# Fitting an antibody Fv to ribosome-binding factor A

How do you bind a surface where small nonpolar patches lie between charged side chains? On this face of ribosome-binding factor A from Lentisphaerota, a binder has to cover exposed strands and a neighbouring helix while giving the polar groups it buries something to replace water.

Every structure and binding outcome here is computed from predicted interfaces, not measured.

Target sequence: MKNYSRLDRINELLRREIADLLERMDFHLDNCLVTVSEVVASPDLRHAKVYISILGGKQMSQKEKVLHFMETHRHHLQTKIAKDIIMKYTPVLEFVIDDSIEKGDRVLSIISEMEKEQK

Starting Fv: VH: EVQLVESGGGLVQPGGSLRLSCAASGFKNSLYTDNWVRQAPGKGLEWVSWIGHSGDDKYYADSVKGRFTISRDNAKNSLSLQMNSLRDEDTAVYYCARQSVLSIRRNSFVWGQGTTVTVSS VL: DIQMTQSPSSVSASVGDRVTITCRASQGFRYGIAWYQQKPGKAPKFLIYATNSLQSGVPSRFSGSGSGTDFTLTISSLQPEDFATYYCLQDLYPTFTFGGGTKVEIK

Predicted structure:
Amino acid sequence: MKNYSRLDRINELLRREIADLLERMDFHLDNCLVTVSEVVASPDLRHAKVYISILGGKQMSQKEKVLHFMETHRHHLQTKIAKDIIMKYTPVLEFVIDDSIEKGDRVLSIISEMEKEQK
Amino acid sequence: EVQLVESGGGLVQPGGSLRLSCAASGFKNSLYTDNWVRQAPGKGLEWVSWIGHSGDDKYYADSVKGRFTISRDNAKNSLSLQMNSLRDEDTAVYYCARQSVLSIRRNSFVWGQGTTVTVSS
Amino acid sequence: DIQMTQSPSSVSASVGDRVTITCRASQGFRYGIAWYQQKPGKAPKFLIYATNSLQSGVPSRFSGSGSGTDFTLTISSLQPEDFATYYCLQDLYPTFTFGGGTKVEIK
Repeated sequence: MKNYSRLDRINELLRREIADLLERMDFHLDNCLVTVSEVVASPDLRHAKVYISILGGKQMSQKEKVLHFMETHRHHLQTKIAKDIIMKYTPVLEFVIDDSIEKGDRVLSIISEMEKEQK
Repeated sequence: EVQLVESGGGLVQPGGSLRLSCAASGFKNSLYTDNWVRQAPGKGLEWVSWIGHSGDDKYYADSVKGRFTISRDNAKNSLSLQMNSLRDEDTAVYYCARQSVLSIRRNSFVWGQGTTVTVSS
Repeated sequence: DIQMTQSPSSVSASVGDRVTITCRASQGFRYGIAWYQQKPGKAPKFLIYATNSLQSGVPSRFSGSGSGTDFTLTISSLQPEDFATYYCLQDLYPTFTFGGGTKVEIK
């Protein structure tokens, strides 16, 4: 429990930091919301998987653009994380597209209701 | 039609070496992570190793660290596992399994048919 | 790393029976687990992702549930083709961890 409580806190700090940095990097994808849904660091803090969600983006090309952008800026993100968060190691980041939100009944229902109301 | 085909299995003595290969076909790009998963006779599935889509990031189960090396060649659409210092407990069917980094949560692994490694005196 | 403890290790059942399989993770996490079916001599077959989402082509008699550390696979009415070994899987970074498996056998 102790390791997971500390690791959970670190994961949330990393998620917020990466999300904040992504927002400041002025990346745009038409008709899509790009968010950092989760970060999971290894227990030794040498590596972290960064889950990226694309709300409204289902096309392969949209996913590839997001992944390419994140990979291109990986070193910059790691440098900023090292400055902003006090940790023994700065994790090497791996970026993946989290497609679980695309299939969530609750999320899809909410999006559908919003689209109807705006018409 | 995506497909993974393993090869290179065989009989080897303890302390020996063997190189497994996994040929990938039908995939539109290289944005996949690859795994080796093994299954000893009558036992469950055991994850062995993972490699990221660029080929740079690699991870190993503790039982194989220092003895096994995973690699991939994106130009040839191939995945490899170099196995050194083989032990009796490494006897298993070895599967390659591939997962899209663009659909990571669905766990839509593409599996090969497996190749058998037997380590015996 | 996260350990996955599956129970029971085997179950004897008849066609038509309701079968329940449990998977317990050594720590809680936000994301769900996957379930796989494996028949002898075959590669594993994907059944359920994100705890309760059925893969395309999987019969509706399969269902998954759970959260945190405790997860369940249920077969509501066992069919002859369902006699197999079932595995839970977590794929949290950087490793994949399988449960030990549950063999569903003919009574």

Numbering runs sequentially along each chain, not by an antibody scheme. Binder residues are labelled heavy or light, and all others belong to the target.

## 1. Light P94F

Changing P to F at position 94 of the light chain, in CDR-L3, is predicted to be beneficial. The proline touches only target S42, whereas the phenylalanine also reaches A41, H47, A48 and K49. The larger ring probably covers surface that proline leaves open where the target's loop meets its strand. This candidate becomes the working design.

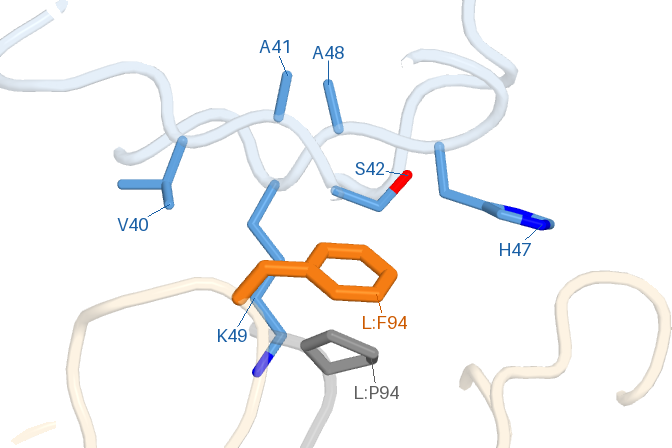
Light P94F near target S42, H47 and K49, with the old side chain gray, the new one orange and target residues blue. In every panel, a dashed line is a polar contact in that particular model; the text goes by what most predictions agree on, which may be fewer bonds.

## 2. Heavy L102M, light Y31Q

With L to M at heavy position 102 (CDR-H3) and Y to Q at light position 31 (CDR-L1), predicted binding is reduced. The leucine rests against target helix residues M60, K63 and L67, and the tyrosine against E38. More flexible replacements may fit less snugly, but this candidate cannot be placed reliably enough to tell. Neither change is kept.

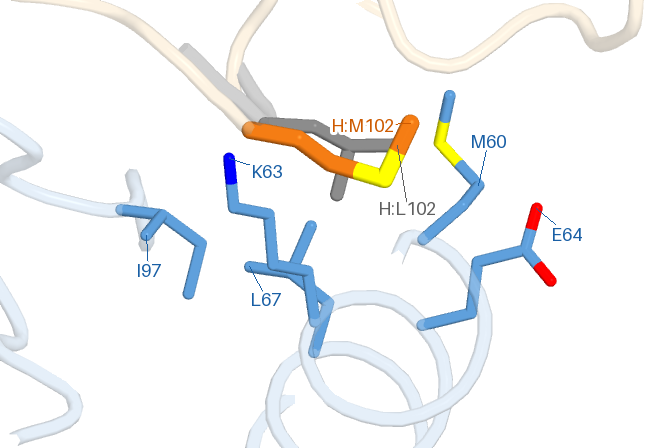
Heavy L102M beside target M60, K63, E64 and L67.

## 3. Heavy H53Y, light F94P

Combining H to Y at heavy position 53 (CDR-H2) with F to P at light position 94 is expected to give a much weaker binder. In the working design, the histidine hydrogen-bonds to target E71 and the phenylalanine covers the patch around H47. Disturbing either could be costly, though the new binding geometry is too uncertain to assign blame. The working design stands.

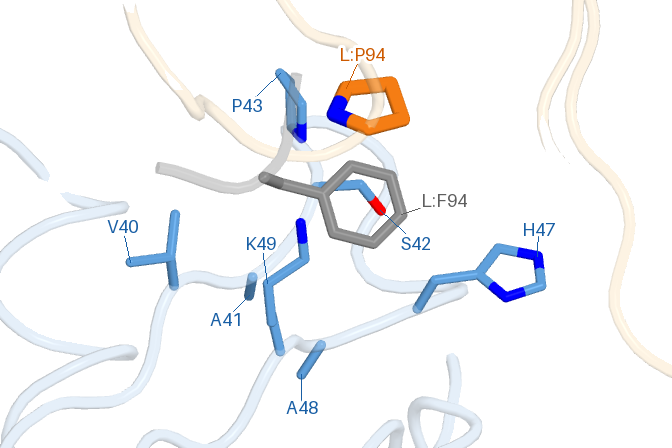
Light F94P with target A41, S42, H47 and K49.

## 4. Heavy R106L, light F94P

Predicted binding is essentially unchanged by R to L at heavy position 106 (CDR-H3) together with F to P at light position 94. The arginine's salt bridge to target D99 disappears, as does the ring's packing, and neither replacement holds a steady contact.

Meanwhile, heavy S103 and the backbone of heavy I104 gain hydrogen bonds to D99, and heavy V101 meets target L67. This rearrangement of CDR-H3 may offset the losses, so light F94 is not indispensable in every context. With no net gain, the pair is set aside.

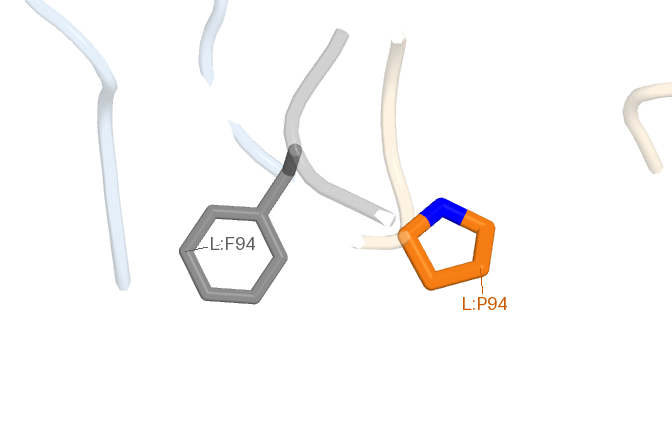
Light F94P, with the old binder laid onto the new pose and no target residue near enough to draw.

## 5. Heavy F109G, light L92I

This candidate carries F to G at heavy position 109 (CDR-H3) and L to I at light position 92 (CDR-L3), and is expected to be a much stronger binder. Light I92 retains the packing and backbone hydrogen bond with target Y51 and adds a backbone bond to K49. Heavy T33 and H53 gain contacts with target E94, although heavy R105 loses its salt bridge to D98.

Heavy position 109 has no lasting target contact with either residue, so any effect is presumably indirect, perhaps through loop shape. The two contributions cannot be separated, and both changes enter the working design.

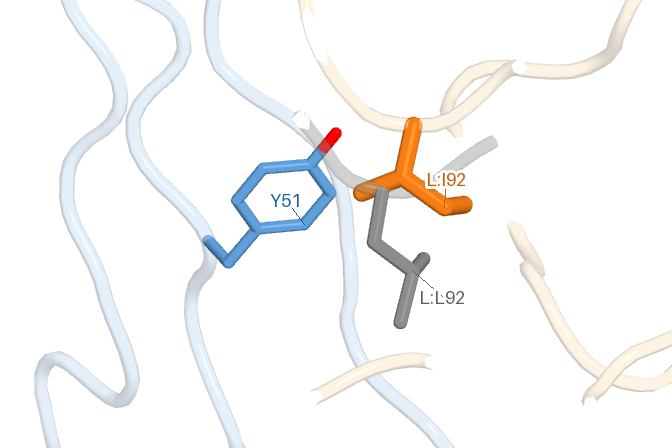
Light L92I next to target Y51.

## 6. Heavy D57M, heavy L102D

Two heavy-chain changes, D to M at position 57 (CDR-H2) and L to D at position 102, are together predicted to be strongly deleterious. Methionine lies along target V92, L93 and E94 but gives up the hydrogen bond to H47. At heavy 102, aspartate keeps contact with M60 and K63 but loses the leucine's packing on E64 and L67. A carboxylate is probably a poor match for a greasy patch bordered by glutamate, though either change could contribute. Both are dropped.

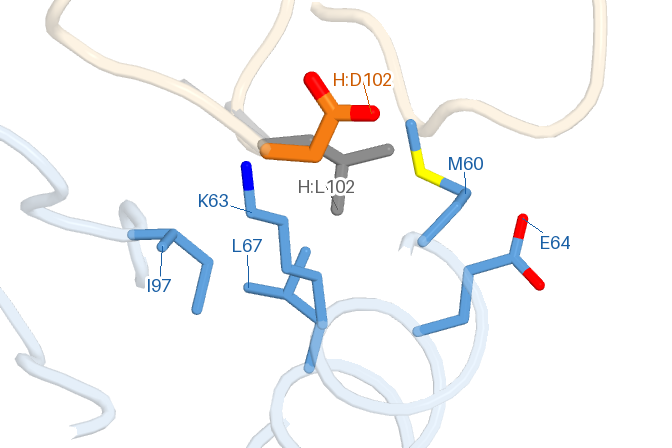
Heavy L102D among target M60, K63, E64 and L67.

## 7. Heavy D57V

On its own, D to V at heavy position 57 reduces predicted binding. Valine still sits against target H47 and V92, and it removes a negative charge close to E94. However, its side chain cannot hydrogen-bond to H47, and the backbone bond from heavy K58 to that histidine goes too. New hydrogen bonds from heavy Y59 apparently do not make up the difference, so the aspartate stays.

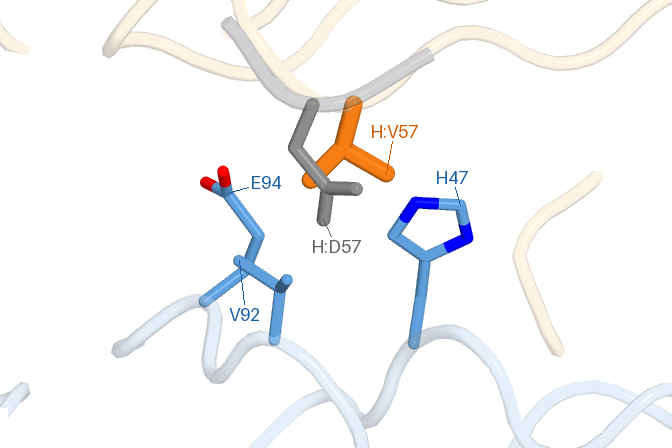
Heavy D57V with target H47, V92 and E94.

## 8. Light Y31N, light Y93F

When the light chain takes Y to N at position 31 and Y to F at position 93 (CDR-L3), predicted binding is sharply reduced. Light Y31 lies against target E38, Y51 and D98 and hydrogen-bonds to D98, while the shorter asparagine maintains none of this. Lacking a hydroxyl, light F93 loses the hydrogen bond to E38 and settles on A48 and K49.

The whole binder also shifts, and heavy-chain contacts with target E94 are lost, so the damage may extend beyond these two sites. Both tyrosines are retained.

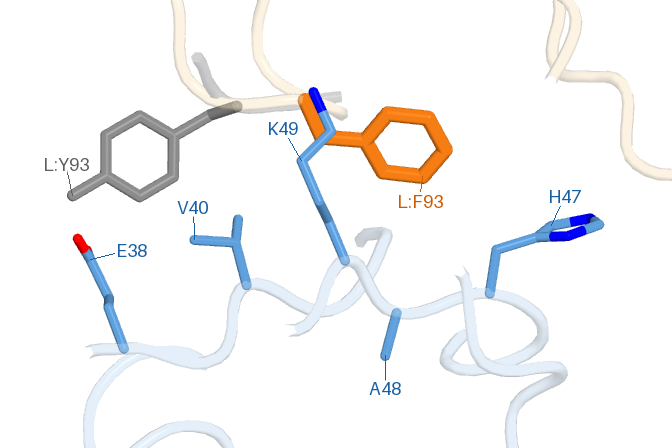
Light Y93F near target E38, V40, A48 and K49.

## 9. Heavy H53Y, light Y31N

A weaker binder is expected from H to Y at heavy position 53 plus Y to N at light position 31. The new tyrosine preserves the hydrogen bond to target E71 but not those to E94. Light N31 only grazes S100, again giving up the contacts with E38, Y51 and D98. Either loss could explain the result, and the working design stays as it is.

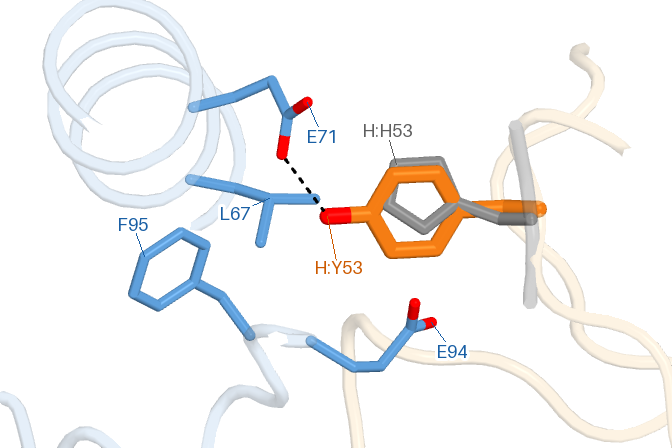
Heavy H53Y beside target L67, E71 and E94.

## 10. Heavy G52S, light I92E

With G to S at heavy position 52 (CDR-H2) and I to E at light position 92, predicted binding is improved. The serine, like the glycine, only brushes target E94. The glutamate keeps both backbone hydrogen bonds to K49 and Y51, and neighbouring light D91 adds one to K49.

Against that, light E92 loses the packing on Y51 and brings its charge near target E38, while heavy H53 loses its bonds to E94. The contacts do not clearly explain the gain. Both changes are carried forward.

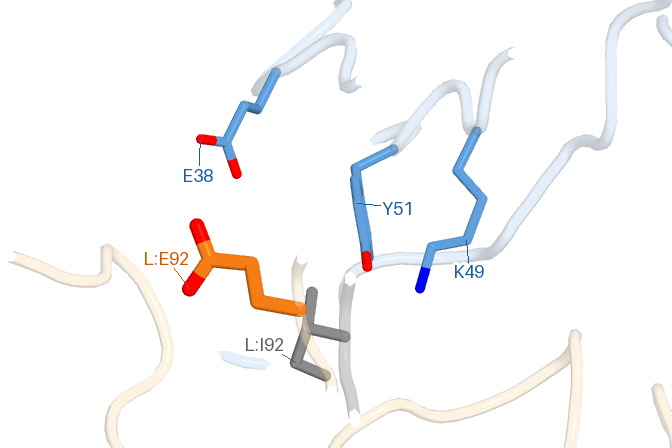
Light I92E with target E38, K49 and Y51.

## 11. Light Y31V

The single change of Y to V at light position 31 is predicted to be highly deleterious. Tyrosine spans target Y51, D98 and S100 and hydrogen-bonds to D98, whereas valine finds no stable partner. A new salt bridge from light R30 to target E38 does not rescue it. Hydrophobicity alone seems insufficient here: the position probably needs the ring's reach and its polar tip. The tyrosine stays.

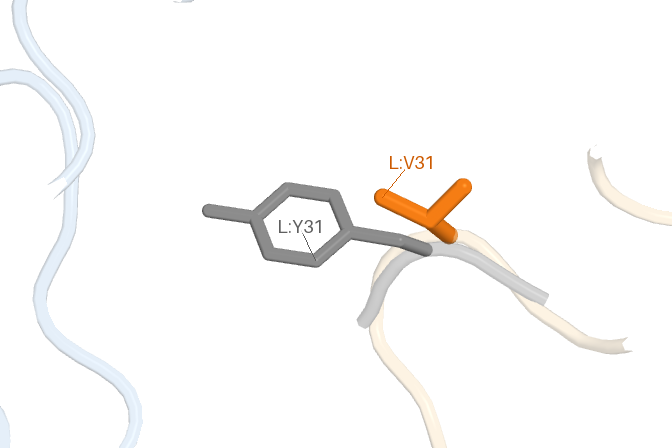
Light Y31V, with the old binder superimposed on the new pose and no target residue within drawing range.

## 12. Light Y93D, light F94L

Making Y to D at position 93 and F to L at position 94 of the light chain lowers predicted binding. Aspartate keeps the backbone hydrogen bond to target K49 but no longer covers V40. Leucine still reaches H47 and K49 but misses S42 and A48. The likely cost is the surface left uncovered when both rings go, and neither change is adopted.

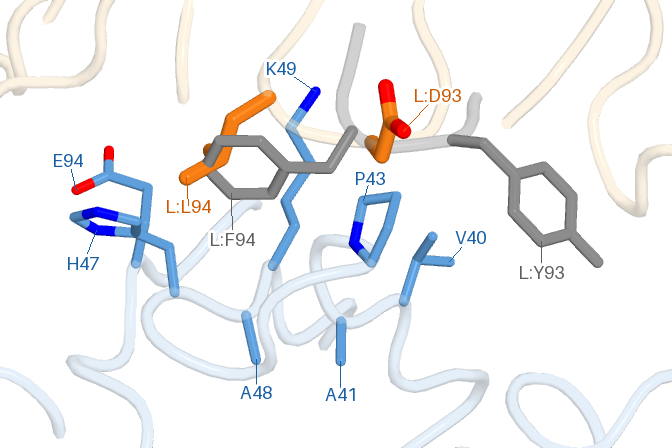
Light Y93D and F94L near target V40, H47, A48 and K49.

## 13. Heavy S103E

The candidate with S to E at heavy position 103, in CDR-H3, is expected to be a weaker binder. Serine hydrogen-bonds to target D99. Glutamate trades that bond for extra packing and a salt bridge to K63, but it also sits close to acidic D99 and E102. Repulsion and the lost bond plausibly outweigh the new ion pair, which is why all of a charge's neighbours need checking. The serine is kept.

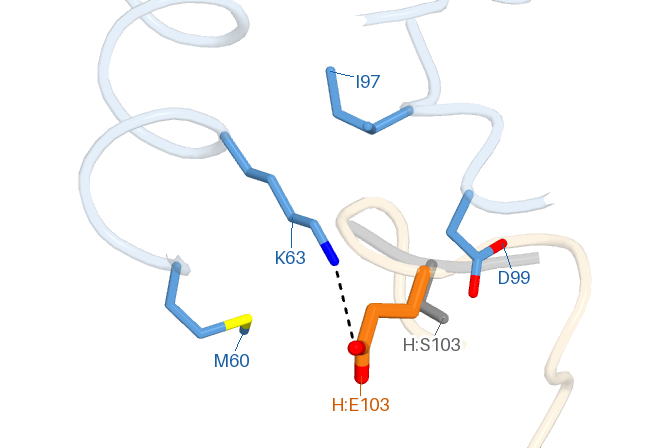
Heavy S103E among target M60, K63, I97 and D99.

## 14. Heavy S103N, light F94P

For S to N at heavy position 103 paired with F to P at light position 94, predicted binding is greatly reduced. Asparagine hydrogen-bonds to target K63 instead of D99. Proline touches S42 and H47 but leaves A48 and K49, and heavy D57 and K58 both lose their bonds to H47. Two parts of the interface appear to suffer at once, so neither change can be singled out. The pair is discarded.

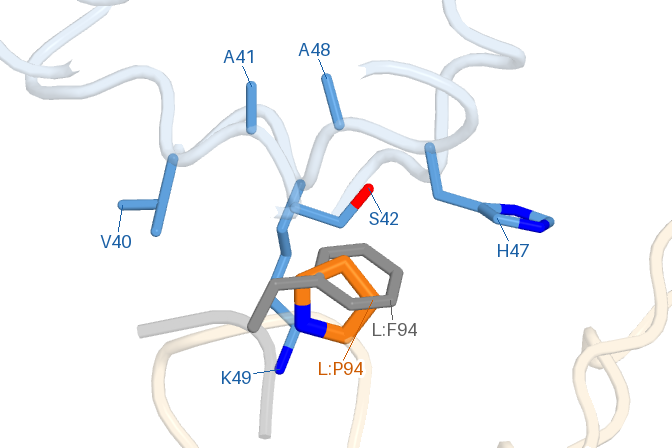
Light F94P beside target S42, H47, A48 and K49.

## The resulting design and what the predictions favor

Candidate 10 is the best overall and is expected to be a much stronger binder than the start. It differs by heavy G52S and F109G and light L92E and P94F, and its interface is predicted with confidence.

Final Fv: VH: EVQLVESGGGLVQPGGSLRLSCAASGFKNSLYTDNWVRQAPGKGLEWVSWISHSGDDKYYADSVKGRFTISRDNAKNSLSLQMNSLRDEDTAVYYCARQSVLSIRRNSGVWGQGTTVTVSS VL: DIQMTQSPSSVSASVGDRVTITCRASQGFRYGIAWYQQKPGKAPKFLIYATNSLQSGVPSRFSGSGSGTDFTLTISSLQPEDFATYYCLQDEYFTFTFGGGTKVEIK

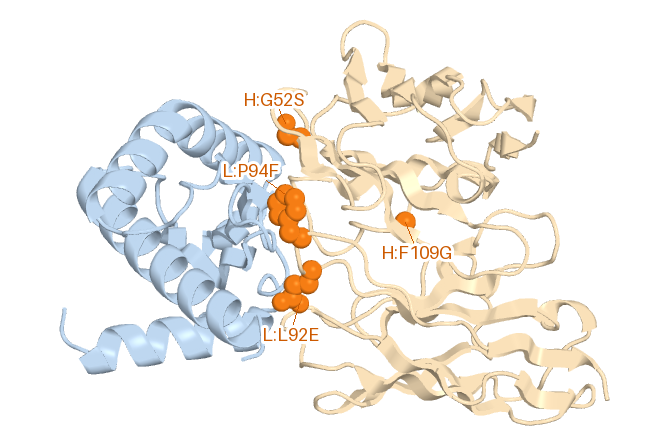
The whole final complex, with the target pale blue, the binder pale orange and side chains that differ from the start as orange spheres.

On the light chain, the predictions favor aromatic coverage: tyrosine at 31 to reach target Y51 and D98, and phenylalanine at 94 over S42, H47, A48 and K49. Tyrosine at light 93 also looks useful, though it is only changed in pairs. Light 92 hydrogen-bonds to the target strand through its backbone and accepts quite different side chains.

On the heavy chain, they favor short polar partners: aspartate at 57 for target H47 and serine at 103 for D99. Paired changes also suggest keeping leucine at heavy 102 against the helix and histidine at heavy 53 beside E71. Heavy S52 and G109 belong to favorable pairs but have no clear contact role.

The changes to avoid are those that shrink the contacting rings, trade a well-placed hydrogen bond for packing alone, or put an acid at heavy 102 or 103, close to the target's own carboxylates.